Mutating a minibinder against magnesium-dependent phosphatase 1

The target is an arthropod magnesium-dependent phosphatase 1. Its sequence is: MVTVPRKLPKLVVFDLDYTLWPFWVDTHVTPPFRKLNGQVVDTGGKKIEFYPEVPQILQTLQDLNIPIGVASRTGEVDGANQLIQLFDWDKYFWQKEIYPGCKKTHFNSFKKSSGTPFEEMLFFDDEHRNIVDLQSFKVTAILVENGMTMKELQRGLDEFAK

The site consists mostly of loops, comprising the target's Trp24, Asp26 to Pro31, Arg73, Gly75, Glu76, Tyr99 to Gly101 and Glu127. Helices contribute Val77, Asp78 and Arg129.

The binder has 82 residues and starts as: GIKEVTKEEALNIARNFKKMKKKERFVLKDGKKEFYLTYYPRFRLLTVRFRENVLELPASMPQEEVMKRVEALLEIFKNAPN

The predicted pose of the binder on its target:
Amino acid sequence: MVTVPRKLPKLVVFDLDYTLWPFWVDTHVTPPFRKLNGQVVDTGGKKIEFYPEVPQILQTLQDLNIPIGVASRTGEVDGANQLIQLFDWDKYFWQKEIYPGCKKTHFNSFKKSSGTPFEEMLFFDDEHRNIVDLQSFKVTAILVENGMTMKELQRGLDEFAK
Amino acid sequence: GIKEVTKEEALNIARNFKKMKKKERFVLKDGKKEFYLTYYPRFRLLTVRFRENVLELPASMPQEEVMKRVEALLEIFKNAPN
Repeated sequence: MVTVPRKLPKLVVFDLDYTLWPFWVDTHVTPPFRKLNGQVVDTGGKKIEFYPEVPQILQTLQDLNIPIGVASRTGEVDGANQLIQLFDWDKYFWQKEIYPGCKKTHFNSFKKSSGTPFEEMLFFDDEHRNIVDLQSFKVTAILVENGMTMKELQRGLDEFAK
Repeated sequence: GIKEVTKEEALNIARNFKKMKKKERFVLKDGKKEFYLTYYPRFRLLTVRFRENVLELPASMPQEEVMKRVEALLEIFKNAPN
């Protein structure tokens, strides 16, 4: 559970690689993916897992009525979407922006679709370059070093509320 | 899969990626160090990665600039600790 600050973001956005799952989807695993006996596996049979608290994080944000976006620079678009589907996460995501290039493009799309000002957005990403770029838009951007946890979610919500 | 390559093969991929027609993934290994190249035909893009260093090299980029950036990252790879 999180302690709910007085001020909450109107949109929370997550990176994928090393933020919601501990790998690069274009490198460490081989799409297509499938479910085998309740486990998601890649083409070679490698078990594909995510950071264990991610379902709780997504559900917590949904329970707070905060829309959730995905912003990923991977070129492995189909594989990333397939994993989101197989993990049963697609129901949580309001909008997914998955394609190469600077994430300012991804966030311009979120602003256009939602009308939400950048200052009302909270963003989690493991790569410093993306944090710098979105801070320049005045998004509250949080560098995640060891994947998402409920503690990291709390830290981001607290930072947003300052 | 991912195809293991030599340094010379990695340089050749960087020289010729604009002619490639399929998504392909390559790795150059040196001990624990792994240097990755992935070509995405959908985006006409070569992605080159070593640890936190990522190059996104579109086919529209002049070939001389592509090679300059790839060679610079290979130098970082060569000099990095295992």

All structures and effects on binding described here are computed, not measured in a laboratory. Each design mutates the best binder so far, called the working design, and is compared with it.

1. G1A changes the binder's first residue, which grazes the target's Thr30. The predicted outcome is an essentially unchanged complex. Alanine makes the same marginal contact. Elsewhere, binder Arg42 gains a salt bridge to target Asp78 without evident benefit, and the starting sequence remains the working design.

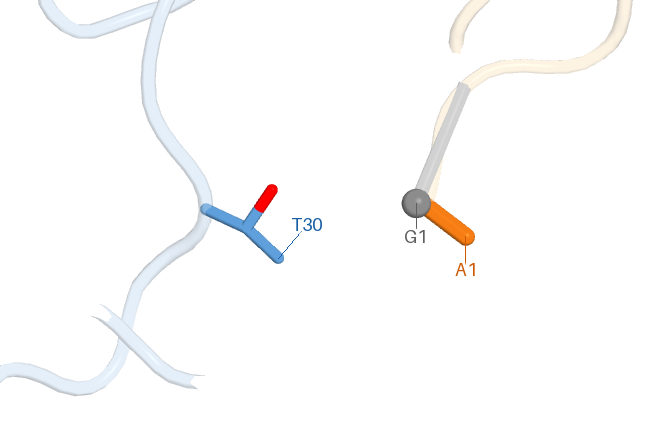
G1A beside target Thr30, with the old side chain gray, the new one orange and target residues blue, as in all close-ups. Dashes in these pictures mark polar contacts in a single prediction; some don't hold up in repeat predictions, and the text doesn't count them.

2. E56K reverses the charge of a residue on the binder's fourth strand that forms a salt bridge with target Arg73. In the model, it appears to impair binding severely. No reliable complex emerges, plausibly because lysine replaces an attraction to the arginine with a repulsion. Glu56 stays.

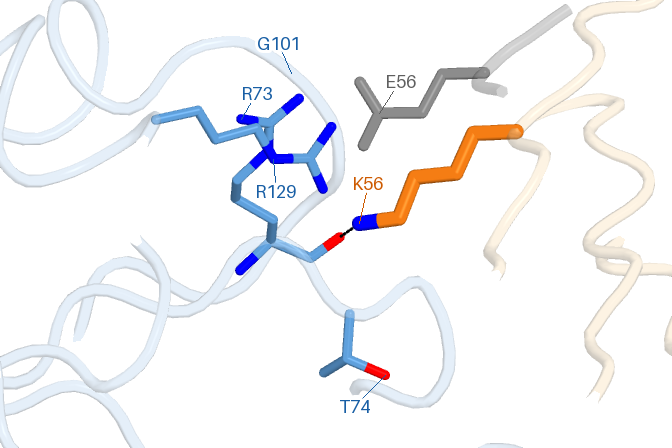
E56K with target Arg73, Thr74, Gly101 and Arg129.

3. K23R+R25W+E56T alters the binder's loop residue Lys23, which pairs with target Glu76, and Glu56, the partner of target Arg73. It also replaces Arg25 on the first strand, which hydrogen-bonds to the target backbone at Asp26, Thr27 and Val29. The combination greatly compromises predicted affinity and is dropped. Its placement on the target is uncertain. Losing the backbone bonds or the negative charge could be responsible, but the effects cannot be separated.

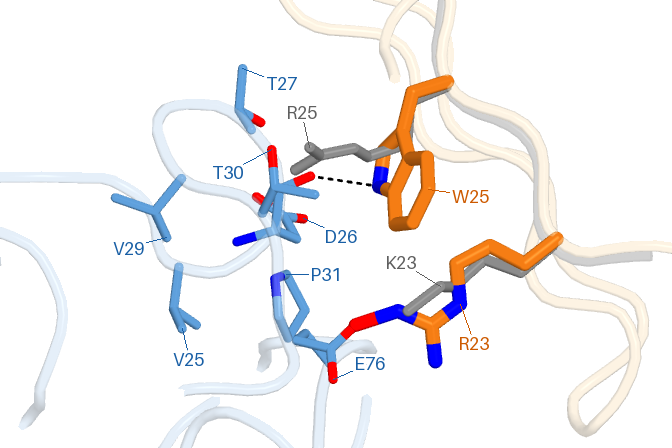
R25W and K23R with target residues including Asp26, Thr27, Val29 and Glu76.

4. G1N+Y36H+E56H changes the binder's tip near target Thr30, the second-strand tyrosine resting on target Trp24 and Thr27, and the glutamate paired with target Arg73. According to the prediction, the binder becomes worse at holding the target. Asn1 makes only glancing contacts, His36 loses Trp24, and His56 merely brushes the target's Arg73 and Arg129. Reduced packing and the lost salt bridge may both contribute, and the mutations are discarded.

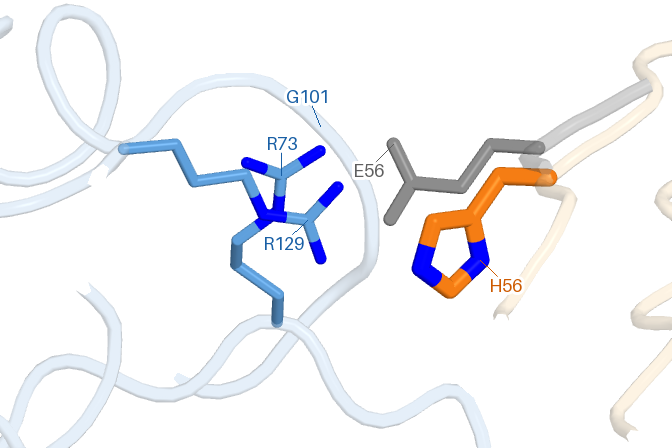
E56H with target Arg73, Gly101 and Arg129.

5. Here F43K is examined, replacing a binder loop residue that lies against the target's Gly75, Val77, Tyr99 and Pro100. Predicted binding is sharply diminished, and the model finds no convincing arrangement. This largely nonpolar patch probably suits an aromatic ring much better than a flexible, charged chain. Phe43 is retained.

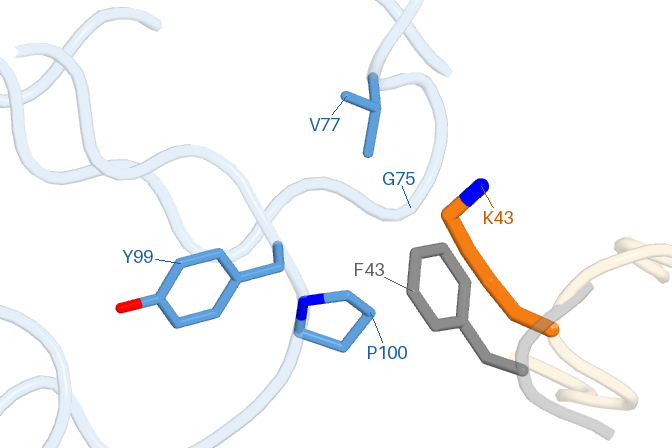
F43K with target Gly75, Val77, Tyr99 and Pro100.

6. K23P replaces the binder lysine that bridges to target Glu76. The modeled outcome is a more stable complex, and this becomes the working design. Proline has no lasting contact with the target, but binder Arg25 takes over the pairing with Glu76. Proline may also stiffen the loop, although the contacts do not establish this.

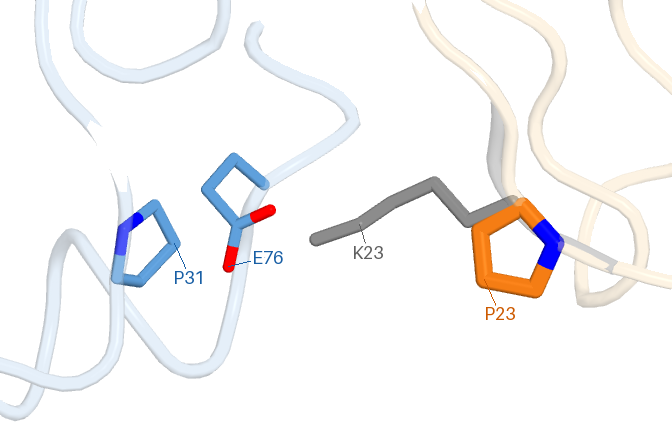
K23P with target Pro31 and Glu76.

7. R49K shortens a third-strand binder residue that, in the working design, lies against target Trp24 and pairs with target Asp26. When modeled, it appears to leave binding unaffected. Lysine preserves both interactions, suggesting that either long, positive side chain can serve. The working design keeps arginine.

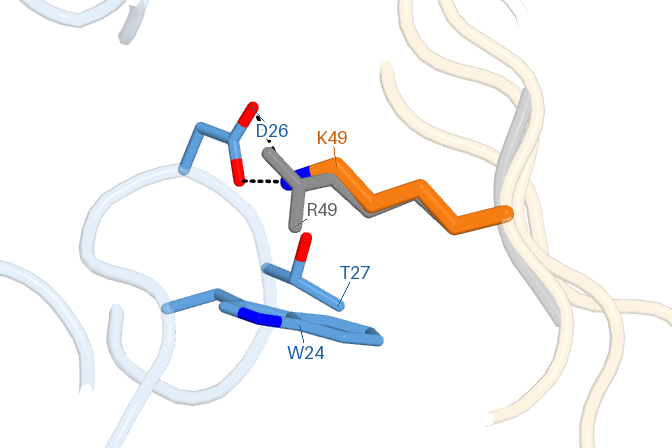
R49K with target Trp24, Asp26 and Thr27.

8. T38K+R51S+E56S changes the binder's Thr38 and Arg51, which lightly touch target Asp26 and Trp24 respectively, and Glu56, now paired with target Arg73 and Arg129. The combination drastically lowers predicted affinity and is rejected. No dependable pose is found. Removing the glutamate is a likely cause, though the other mutations may share the blame.

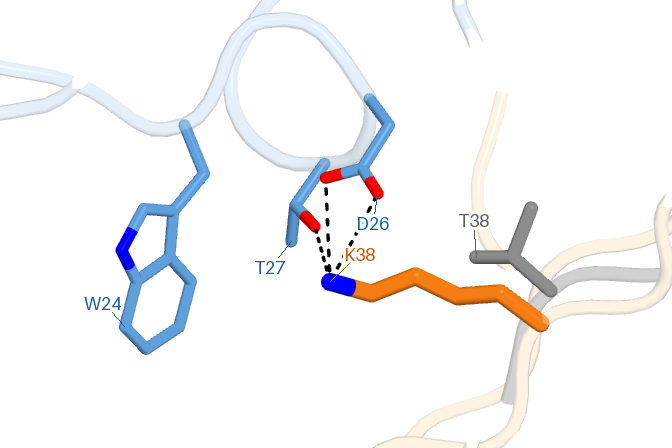
T38K with target Trp24, Asp26 and Thr27.

9. F43Y adds a hydroxyl to the binder ring covering target Gly75, Val77, Tyr99 and Pro100. The prediction is that this makes the binder worse at holding the target. Tyrosine keeps Val77 and Pro100 but loses close packing with Gly75 and Tyr99. Accommodating the polar hydroxyl may shift the ring, so phenylalanine stays.

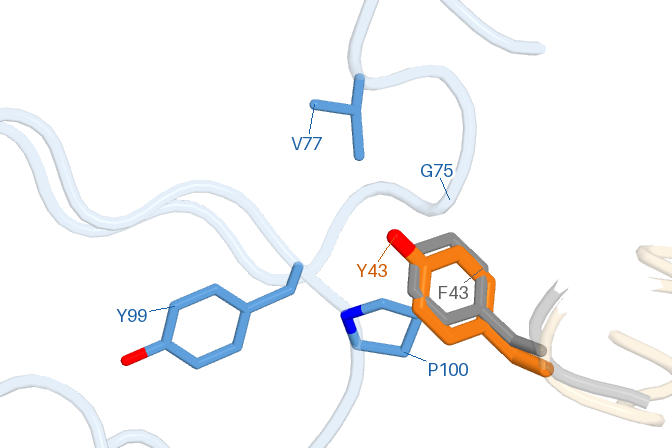
F43Y with target Gly75, Val77, Tyr99 and Pro100.

10. Here K21T+P23K+L45V is examined. The binder's Lys21 and Pro23 make no persistent target contact, while Leu45, on the third strand, rests on target Pro100. Computed binding is diminished, and the set is discarded. Lys23 regains target Glu76 as binder Arg25 releases it, binder Tyr36 loses target Trp24, and neither Thr21 nor Val45 engages the target. Valine may be too short to reach Pro100, but its effect is not isolated.

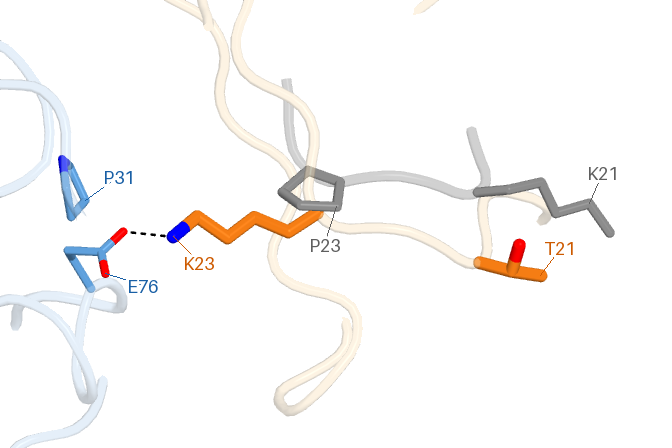
P23K and K21T with target Pro31 and Glu76.

11. T38I changes a second-strand binder residue that only skims target Asp26. It is predicted to stabilize the complex and joins the working design. Isoleucine fits against the target's Asp26 and Thr27, so its larger nonpolar side chain probably fills space that threonine left open. Binder Arg25 also gains a hydrogen bond to target Thr30, while giving up its bridge to Glu76 and its packing against Asp26.

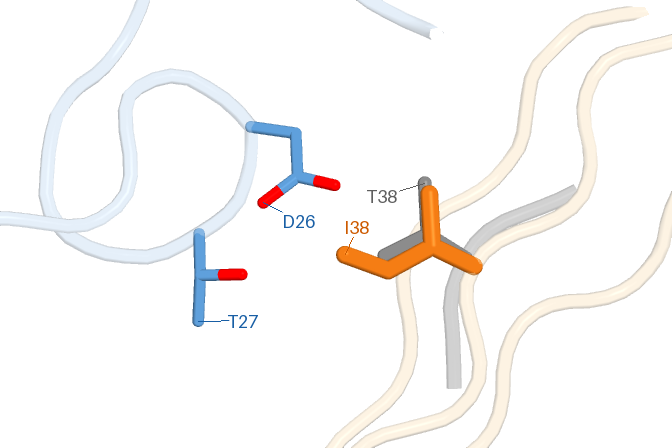
T38I with target Asp26 and Thr27.

12. P23K+Y40S+R49K replaces the binder's noncontacting Pro23 and its second-strand Tyr40, which hydrogen-bonds to target Asp26 and lies against Gly75. It also replaces Arg49, which now rests on target Trp24 and pairs with Glu127, close to the like-charged Arg129. In the model, the combination appears to enhance binding, and all three mutations are carried forward. Lys23 pairs with target Glu76, which binder Arg25 no longer holds, and Ser40 only grazes Gly75. Lys49 keeps Trp24, bridges to Asp26 and hydrogen-bonds to Thr27. Better charge pairing may explain the gain, but no single mutation can take credit, and R49K alone was neutral earlier.

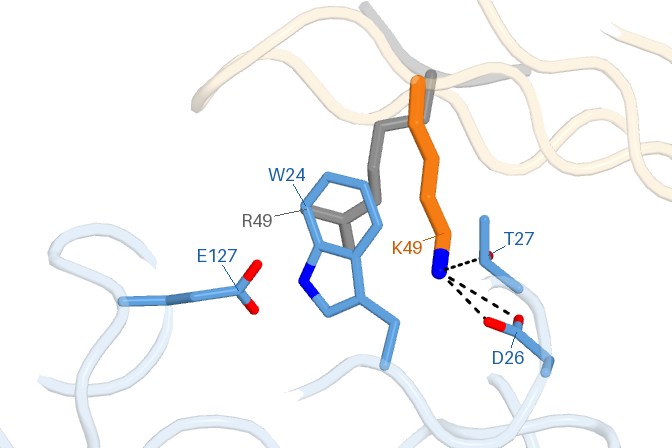
R49K with target Trp24, Asp26, Thr27 and Glu127.

13. K49Y puts an aromatic ring in place of the binder lysine engaging target Trp24, Asp26 and Thr27. The mutation severely compromises expected affinity, leaving no trustworthy model of the complex. Unlike lysine or arginine, tyrosine cannot form a salt bridge, and its rigid ring may fit poorly. Lys49 stays.

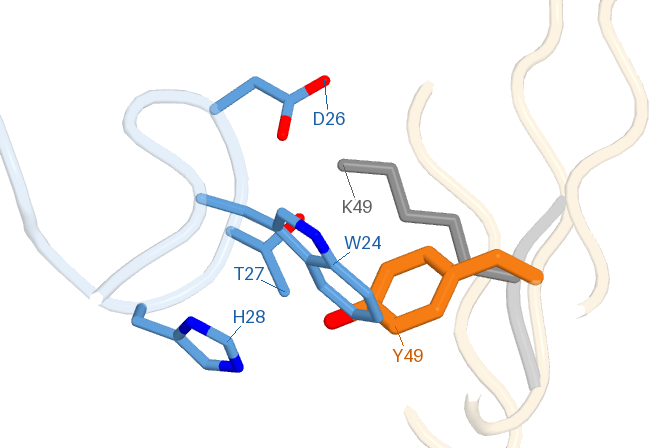
K49Y laid onto the earlier design's pose, with target Trp24, Asp26, Thr27 and His28.

14. R42W replaces a binder loop arginine that lies along target Val77 and pairs with Asp78. According to the prediction, the binder becomes far worse at holding the target. Its position is no longer well defined. Tryptophan could offer nonpolar surface to the valine, but the lost charge or the ring's bulk presumably outweighs that. Arg42 is kept.

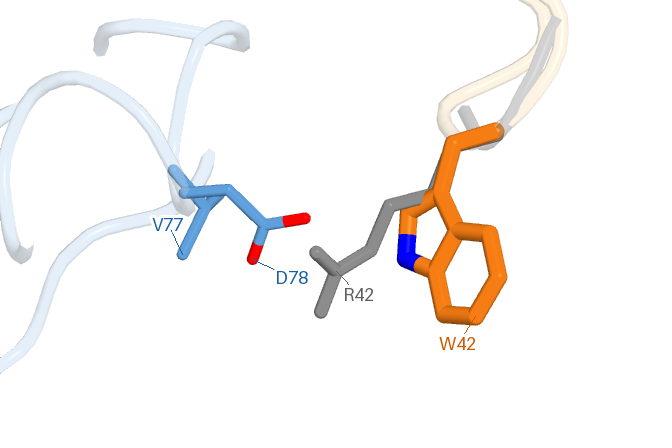
R42W laid onto the earlier design's pose, with target Val77 and Asp78.

15. Here V54T is examined, at a fourth-strand binder position that leans on target Arg129. Predicted binding is essentially unaffected. Threonine, similar in shape but more polar, only brushes the target's Glu127 and Arg129, suggesting that valine's packing contributes little. The working design is unchanged.

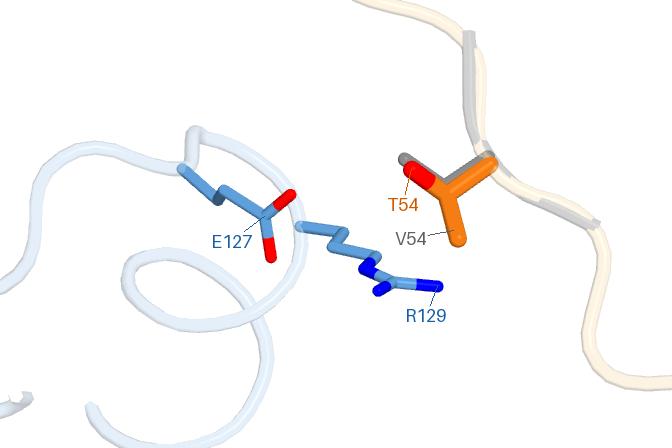
V54T with target Glu127 and Arg129.

16. F43A removes the binder ring that spans target Gly75, Val77, Tyr99 and Pro100. The computed outcome is a strongly destabilized complex. Alanine keeps only a faint contact with Pro100, binder Arg42 loses its packing on target Val77, and binder Arg25 loses its hydrogen bond to target Asp26. The ring, which is retained, seems both to cover the patch and to position other contacts.

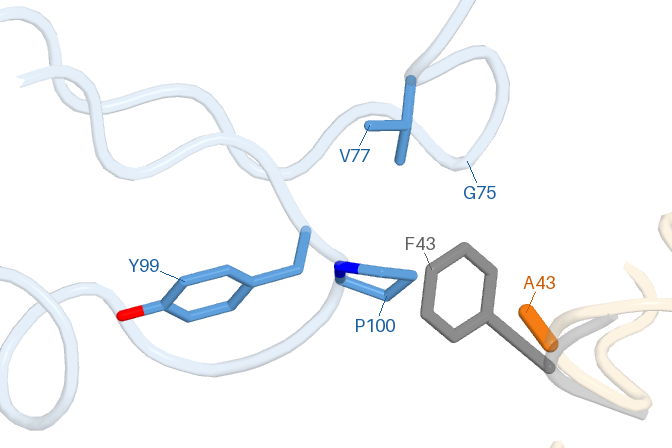
F43A with target Gly75, Val77, Tyr99 and Pro100.

17. V54A trims the binder side chain resting on target Arg129. In the model, binding appears about the same. Alanine hardly reaches the arginine, while binder Glu56 gains a hydrogen bond to the backbone of target Gly101. As with threonine, the result suggests a tolerant position, and valine stays.

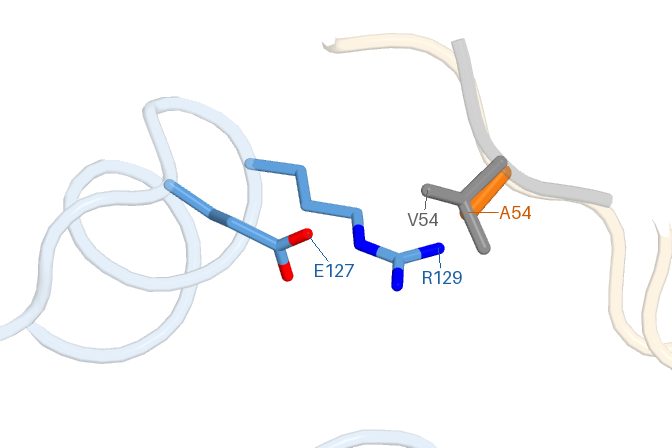
V54A with target Glu127 and Arg129.

18. E56M exchanges the binder glutamate paired with target Arg73 for an uncharged side chain of similar reach. The mutation sharply reduces predicted affinity and is rejected. Methionine makes only slight contact with the target's Arg73 and Pro100. Together with E56K, this suggests that the position needs a negative charge and that avoiding repulsion is not enough.

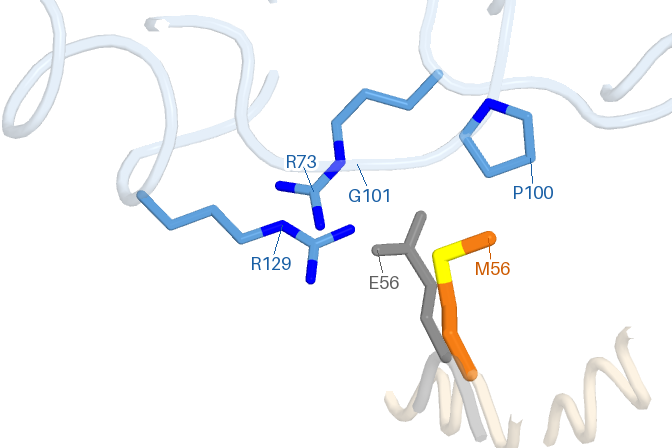
E56M with target Arg73, Pro100, Gly101 and Arg129.

The best design overall is design 12, which has a confidently modeled interface and is predicted to bind far better than the start. It carries T38I+Y40S+R49K, with position 23 back at its original lysine: GIKEVTKEEALNIARNFKKMKKKERFVLKDGKKEFYLIYSPRFRLLTVKFRENVLELPASMPQEEVMKRVEALLEIFKNAPN

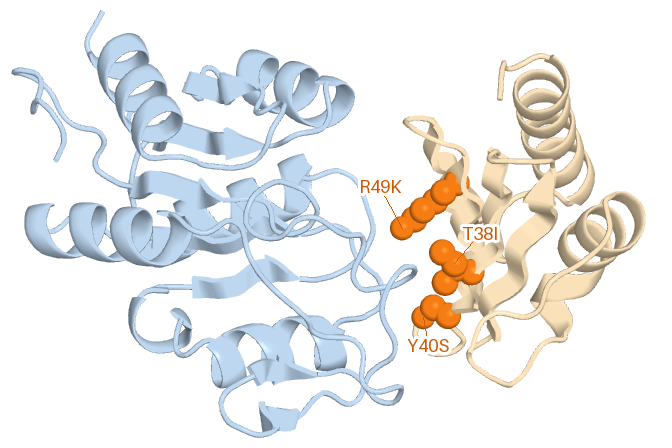
The final complex, with the target pale blue, the binder pale orange and side chains that differ from the start as orange spheres.

For this target, the predictions favor a binder that combines close nonpolar packing with matched charges. The clearest preferences are phenylalanine at binder position 43, over the target's Gly75, Val77, Tyr99 and Pro100, and glutamate at 56, facing target Arg73. They also favor arginine at 42 for target Asp78, lysine or arginine at 49 beside target Trp24 and Asp26, and isoleucine at 38 against target Asp26 and Thr27.

The binder's Arg25, which bonds to the target backbone, Tyr36 on target Trp24 and Leu45 on target Pro100 look worth keeping, although each was changed only in combination. Target Glu76 can pair with either Lys23 or Arg25, and binder positions 1 and 54 tolerate the small substitutions tried. The predictions argue against neutralizing or reversing the charge at 56, shrinking or adding polarity to the ring at 43, and replacing the positive side chains at 42 or 49 with aromatic rings.